The surface covered by this nanobody (VHH), on a PadR family transcriptional regulator from Mycobacteriaceae, took in parts of two helices, two strands and the adjoining loops. It mixed hydrophobic side chains with acidic and basic ones. All structures and binding effects described here came from prediction, and none was measured.

Target sequence: MDDSATLRGTELRYALTMYLLQHGPTSITDLIAALHEQGFAIVGHPPKSVSDALRWEMEHGRVYRRRRAVYAAWDDIPRATEYRIHQRVLTLREQAGRIRSEAGN

Starting binder: QVQLVESGGGLVRTGGSLRLSCAASGSTSSPPGVKWYRQAPGLQREWIATIRSSGFTYYASSVEGRFTGSRENEETVYLYLNNLEPEDTAVYYCEVIYRRTREAYWGQGTQVTVSS

Structure prediction before any mutation:
């Protein structure tokens, strides 16, 4: 069965940014582990996919690199943007939970 | 240059409360968002709370419901620690990063010790 809880594109970017907002500064290794614990798979090669998504988020002013391989969300993301990202990610997390239950994870 | 000072730590018994302060000197009137961390001996520094410039607050699951962040005046952000447990024993730090300069500032920390 195709696991539709695979994060890519906008969904991957939002899941990462929301995690950083909710959990503070995090390494790429820990971000991958956290997304897996939430029931997601990550498209392609996860370290590259996550790094690319974080670069996009940095270019768009939502994320910054705190130090080598460690990223954080900016503390001044606009409220409307933060709310929109949060709502999208809540839906993704709920869907991942259902898919895992149906697949017997 | 901006200097951050954490204060308000101390020795308390399990179940006790403390109020930590994060104050900036040499800065403008309103600090940006503030992140709080703690570090217990032999462990890595752990993020525990963010008080965002927008007014939203976020907490690590280990402290959510017990810790509350608040900005009560233009120069100081507070972190209220309630229902303290021995596992909360650590040095507590606040961090501010300014977007314009991308400079991060933090102080030397304030010790919190929770006895059984």
């Amino acid at each position: 069965m195709d696991d539709s809880a695979t994060l890519r594109g906008t969904e991957l970017r939002y899941a990462l940014t929301m995690y950083l907002l909710q959990h503070g500064p995090t390494s790429i290794t820990d971000l991958i582990a956290a997304l897996h614990e939430q029931g997601f798979a990550i498209v392609g090669h996860p370290p590259k996919s996550v790094s690319d998504a974080l670069r996009w988020e940095m270019e768009h002013g939502r994320v910054y690199r705190r130090r080598r391989a460690v990223y954080a969300a900016w503390d001044d993301i606009p409220r409307a943007t933060e709310y929109r990202i949060h709502q999208r990610v809540l839906t993704l997390r709920e869907q991942a939970g259902r898919i895992r239950s149906e697949a017997g994870n | 240059q901006v200097q951050l000072v954490e204060s308000g730590g101390g020795l308390v018994r399990t179940g006790g409360s403390l109020r930590l302060s994060c104050a900036a000197s040499g800065s403008t009137s309103s600090p940006p968002g503030v992140k709080w961390y703690r570090q217990a001996p032999g462990l890595q520094r752990e993020w525990i709370a963010t008080i965002r410039s927008s007014g939203f607050t976020y907490y690590a699951s280990s402290v959510e419901g017990r810790f509350t962040g608040s900005r009560e005046n233009e120069e100081t952000v507070y972190l209220y620690l309630n229902n303290l447990e021995p596992e909360d024993t650590a040095v507590y730090y606040c961090e501010v990063i300014y977007r314009r300069t991308r400079e991060a500032y933090w102080g030397q920390g304030t010790q919190v010790t929770v006895s059984s």

Residues were numbered sequentially along each chain, without an antibody numbering scheme. Each variant carried one replacement in the binder and was compared with the template, the best design up to that point.

Y58K replaced a CDR2 tyrosine that lay against target Met18, Leu21, Gln22 and Glu82 and hydrogen-bonded to Glu82. Its predicted effect on binding was strongly unfavorable. No reliable pose emerged, suggesting that a flexible lysine, despite a charge complementary to Glu82, could not stand in for the broad ring.

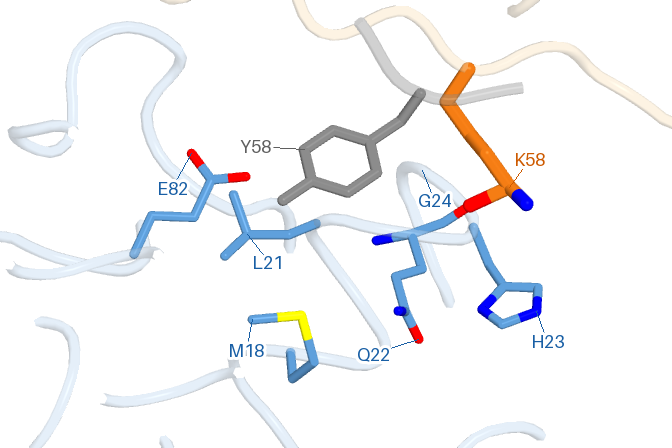
Y58K is shown with the old side chain in gray, the new one in orange, and target residues, including Met18, Leu21, Gln22 and Glu82, in blue. These views use one predicted model apiece and draw its polar contacts as dashes; the discussion ignores those that don't recur across predictions.

R102M altered a CDR3 arginine that only grazed target Tyr64, Arg65 and Trp74. The prediction was an improvement, and this variant became the template. Methionine settled against Trp74, probably because its pliable, uncharged side chain suited the indole ring; removing a positive charge near Arg65 may also have helped.

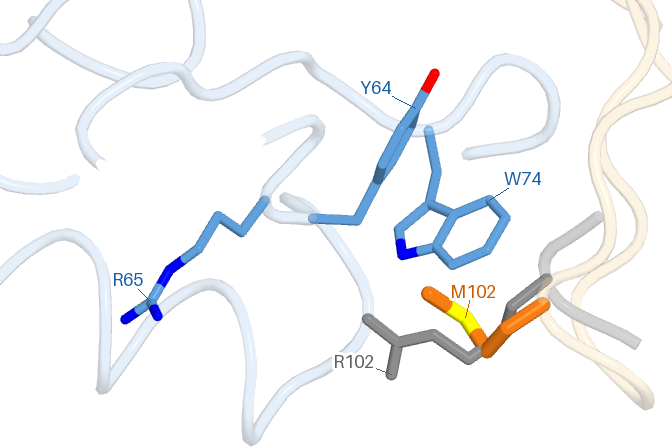
R102M is shown with target Tyr64, Arg65 and Trp74.

I97V shortened a CDR3 isoleucine resting on target Tyr64 and Trp74. The binder was expected to grip more loosely than the template. Valine reached only Tyr64, and although binder Trp47 gained contact with target Gln22, binder Lys35 lost contacts with Pro25, Ala73 and Asp75. The missing methyl group seemed to matter in this model.

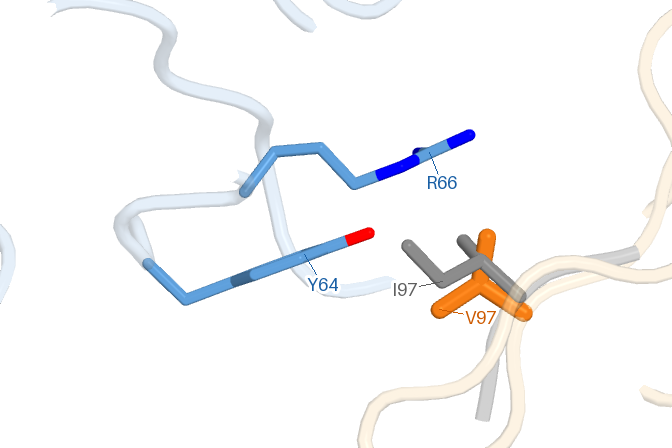
I97V is shown with target Tyr64 and Arg66, the old binder laid onto the new pose.

F56I exchanged a CDR2 phenylalanine that leaned on target Arg79. The variant was predicted to enhance affinity and became the template. Isoleucine met the same arginine, so an aromatic ring appeared unnecessary, but the contacts did not explain the gain.

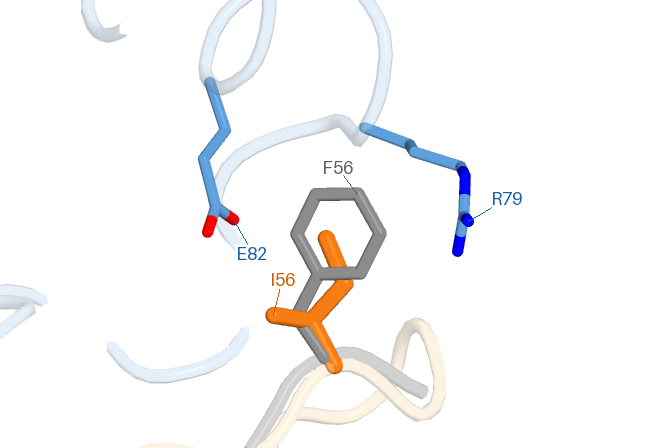
F56I is shown with target Arg79 and Glu82.

I97V was then tested on the template containing Ile56, where Ile97 still touched target Tyr64 and Trp74. The computed effect was neutral, and isoleucine stayed. Valine kept both aromatic partners this time, suggesting that the cost of shortening depended on how the surrounding interface settled.

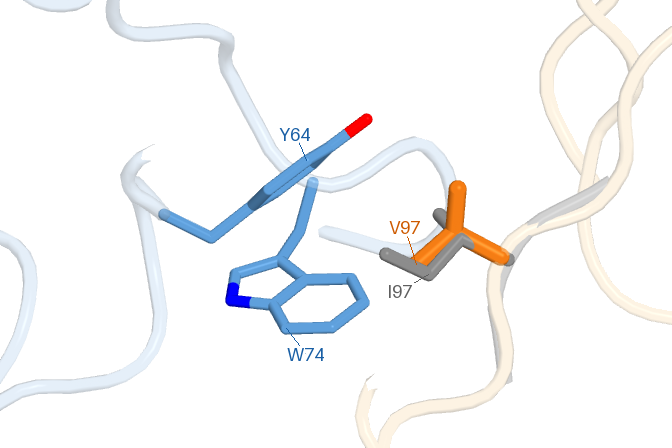
I97V is shown with target Tyr64 and Trp74.

G33K added a long, basic side chain to a CDR1 glycine at the margin of target Asp75. The prediction was a large regression, with no dependable pose. Despite the prospect of a salt bridge, the site may have lacked room for a side chain or required glycine's backbone freedom.

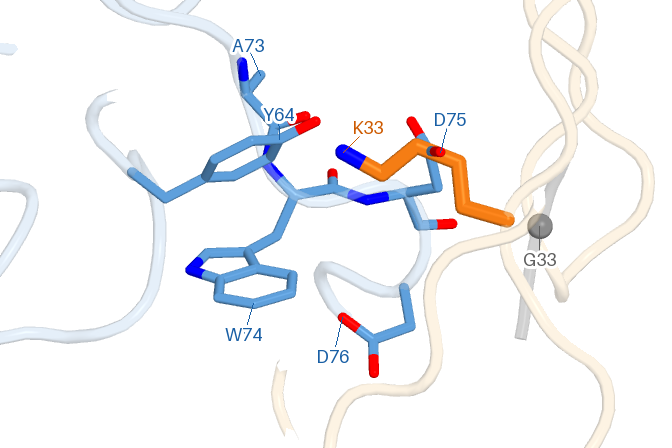
G33K is shown laid onto the earlier design's pose, with target Tyr64, Ala73, Trp74, Asp75 and Asp76.

I97P put proline in place of the isoleucine against target Tyr64 and Trp74. A looser grip was expected. Proline retained both contacts, but binder Arg99 no longer packed against target Asp76, perhaps because the constrained backbone repositioned the rest of CDR3.

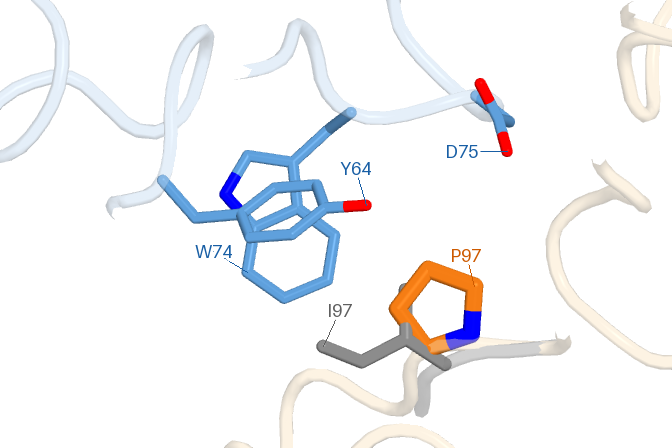
I97P is shown with target Tyr64, Trp74 and Asp75.

K35R changed a CDR1 lysine that touched target Pro25, hydrogen-bonded to the Ala73 backbone and formed a salt bridge with Asp75. It was predicted to lower affinity sharply. Arginine lay against His23 and Gly24 instead, and although binder Arg52 took up a salt bridge with Asp75, binder Ser53 lost its backbone hydrogen bond to that residue. The bulkier guanidinium group apparently did not fit where the compact amine had.

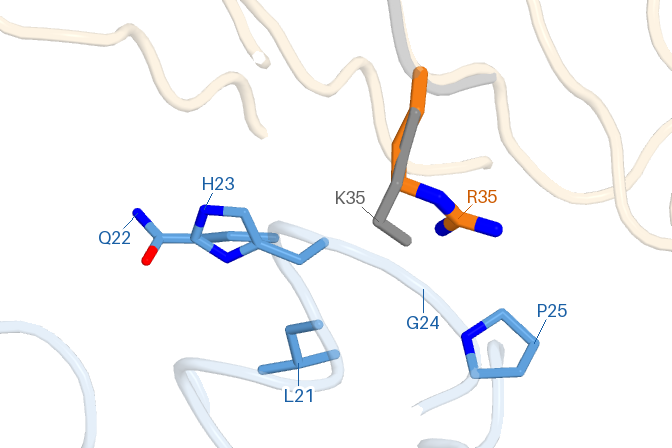
K35R is shown with target Leu21 through Pro25, the old binder laid onto the new pose.

Y98R replaced a CDR3 tyrosine that scarcely reached target Trp74. The predicted effect was neutral, and tyrosine was retained. Arginine remained just as peripheral, which probably explained why such different chemistry was tolerated.

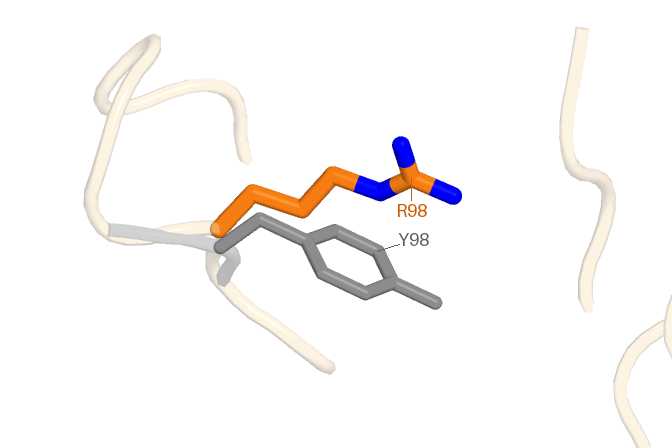
Y98R is shown with no target residue close enough to be drawn.

R99V removed a CDR3 arginine that hydrogen-bonded to the backbone of target Gly61, rested on Trp74 and Asp76, and formed a salt bridge with Asp76. The model showed a large regression from the template. Valine touched Trp74 and Asp75 in a shifted pose, and binder Lys35 lost its bonds to Ala73 and Asp75. The arginine's polar contacts had probably helped hold the binder in register.

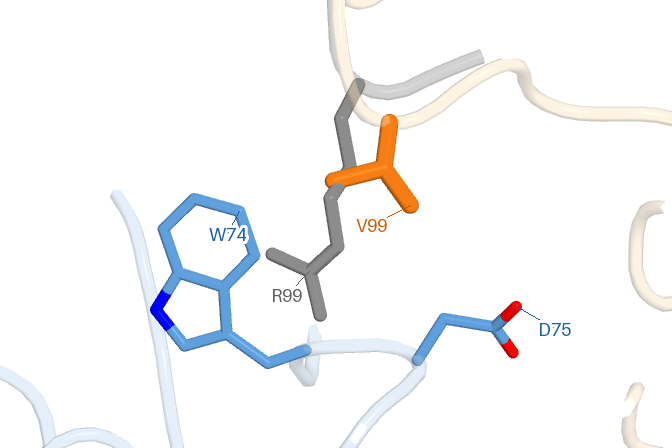
R99V is shown with target Trp74 and Asp75, the old binder laid onto the new pose.

R99L substituted leucine for the same arginine linking target Gly61, Trp74 and Asp76. The expected grip was much looser. Leucine lay on Tyr64, the pose again moved, and binder Lys35 lost the same bonds. New contacts from binder Trp47, Arg52 and Ile56 apparently could not compensate for the missing charged tip.

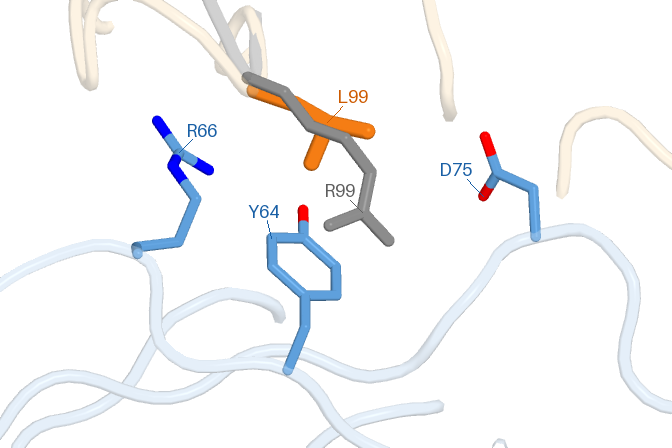
R99L is shown with target Tyr64, Arg66 and Asp75, the old binder laid onto the new pose.

S54G trimmed a CDR2 serine whose backbone hydrogen-bonded to target Arg79. The variant was predicted to preserve affinity, and the template stood. Glycine only brushed Arg79, and binder Arg52 and Ser53 lost hydrogen bonds, while binder Pro32 and Thr50 gained contact with target Asp75. These changes may have roughly cancelled.

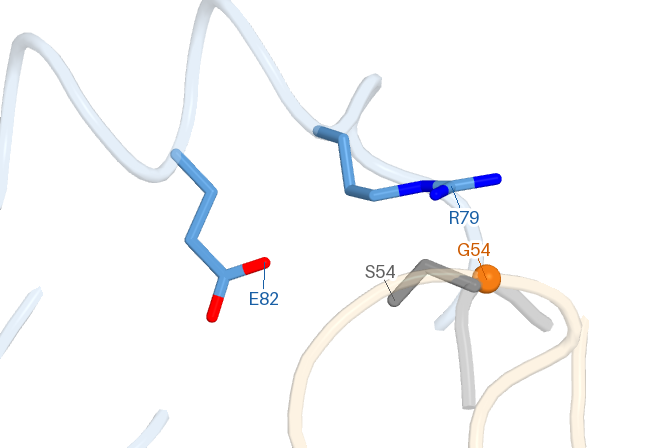
S54G is shown with target Arg79 and Glu82.

Y58L placed an aliphatic residue where tyrosine spanned target Met18, Leu21, Gln22 and Glu82. The computed effect was strongly unfavorable. Leucine kept only Leu21 and Gln22, and binder Lys35 lost its hydrogen bond to target Ala73. Together with Y58K, this suggested a need for the ring's reach, its hydroxyl, or both.

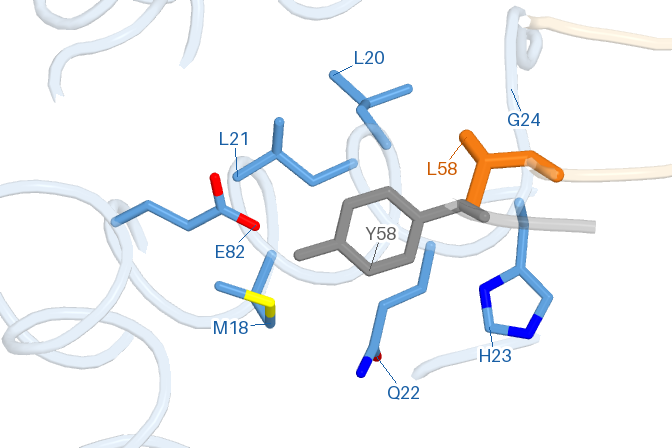
Y58L is shown with target residues including Met18, Leu21, Gln22 and Glu82.

R99Y introduced an aromatic ring in place of the arginine bonded to target Gly61 and Asp76. A large regression was predicted. Tyrosine lay against Trp74 but reproduced neither polar interaction, so, as with valine and leucine, packing alone seemed insufficient.

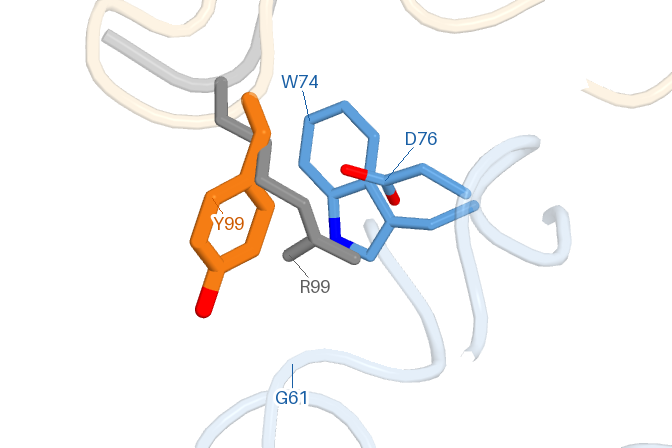
R99Y is shown with target Gly61, Trp74 and Asp76.

G33D put an acidic side chain on the glycine bordering target Asp75. The binder was expected to hold far more loosely, and no convincing pose was found. Repulsion from Asp75 was possible, but because lysine had fared similarly, crowding or backbone strain was the more general explanation.

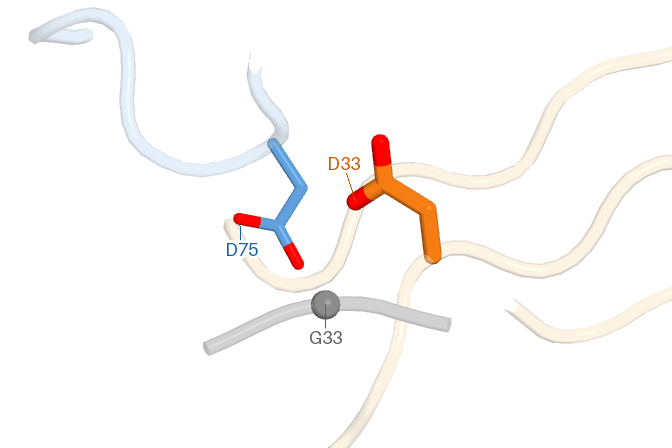
G33D is shown with target Asp75.

R52L replaced a CDR2 arginine that touched target Leu21, Asp75 and Glu82, hydrogen-bonded to the Trp74 and Ile77 backbones, and formed a salt bridge with Glu82. The variant was predicted to enhance affinity and became the template. Leucine kept only Leu21 and Asp75; binder Ile56 gained contact with Glu82 and Arg99 packed against Gly61, while Tyr58 lost Met18. A hydrophobic neighbor may have suited Leu21, and the arginine's bonds may not have repaid the cost of shielding its charge from water.

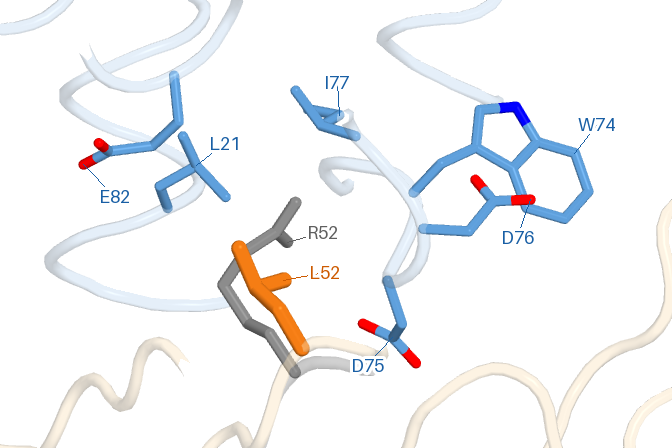
R52L is shown with target Leu21, Trp74, Asp75, Asp76, Ile77 and Glu82.

The best design overall was R52L+F56I+R102M, which had a confidently modelled interface and was predicted to bind far better than the starting nanobody.

Final binder: QVQLVESGGGLVRTGGSLRLSCAASGSTSSPPGVKWYRQAPGLQREWIATILSSGITYYASSVEGRFTGSRENEETVYLYLNNLEPEDTAVYYCEVIYRRTMEAYWGQGTQVTVSS

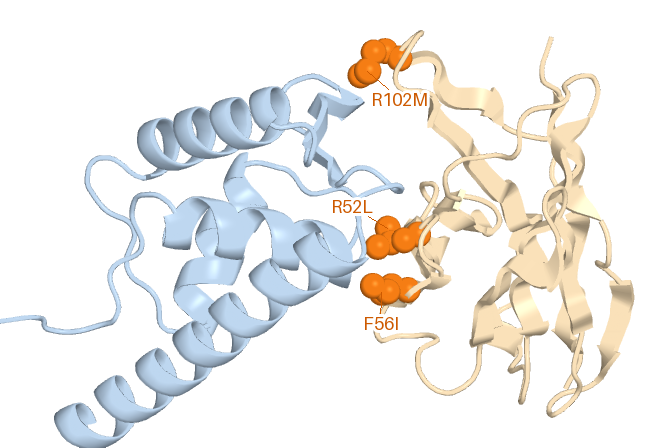
The final complex is shown with the target in pale blue, the binder in pale orange, and the side chains that differ from the start as orange spheres.

The predictions favored a binder that kept three anchors: Lys35 for target Asp75 and the Ala73 backbone, Arg99 for Asp76 and the Gly61 backbone, and Tyr58 for Leu21, Gln22 and Glu82. Around these, they favored aliphatic side chains, with Leu52 beside target Leu21, Ile56 against Arg79 and Glu82, and Ile97 and Met102 over Tyr64 and Trp74. Binder Tyr37, Trp47, Ser53 and Glu95 also contributed contacts but were never varied, while positions 54 and 98 tolerated the replacements tried. The models argued against charged side chains in place of Gly33, arginine at 35, lysine or leucine at 58, proline at 97 and uncharged residues at 99. Charge was favored where it fitted its partner precisely, and a modelled salt bridge, as Arg52 illustrated, was not by itself a reason to keep a residue.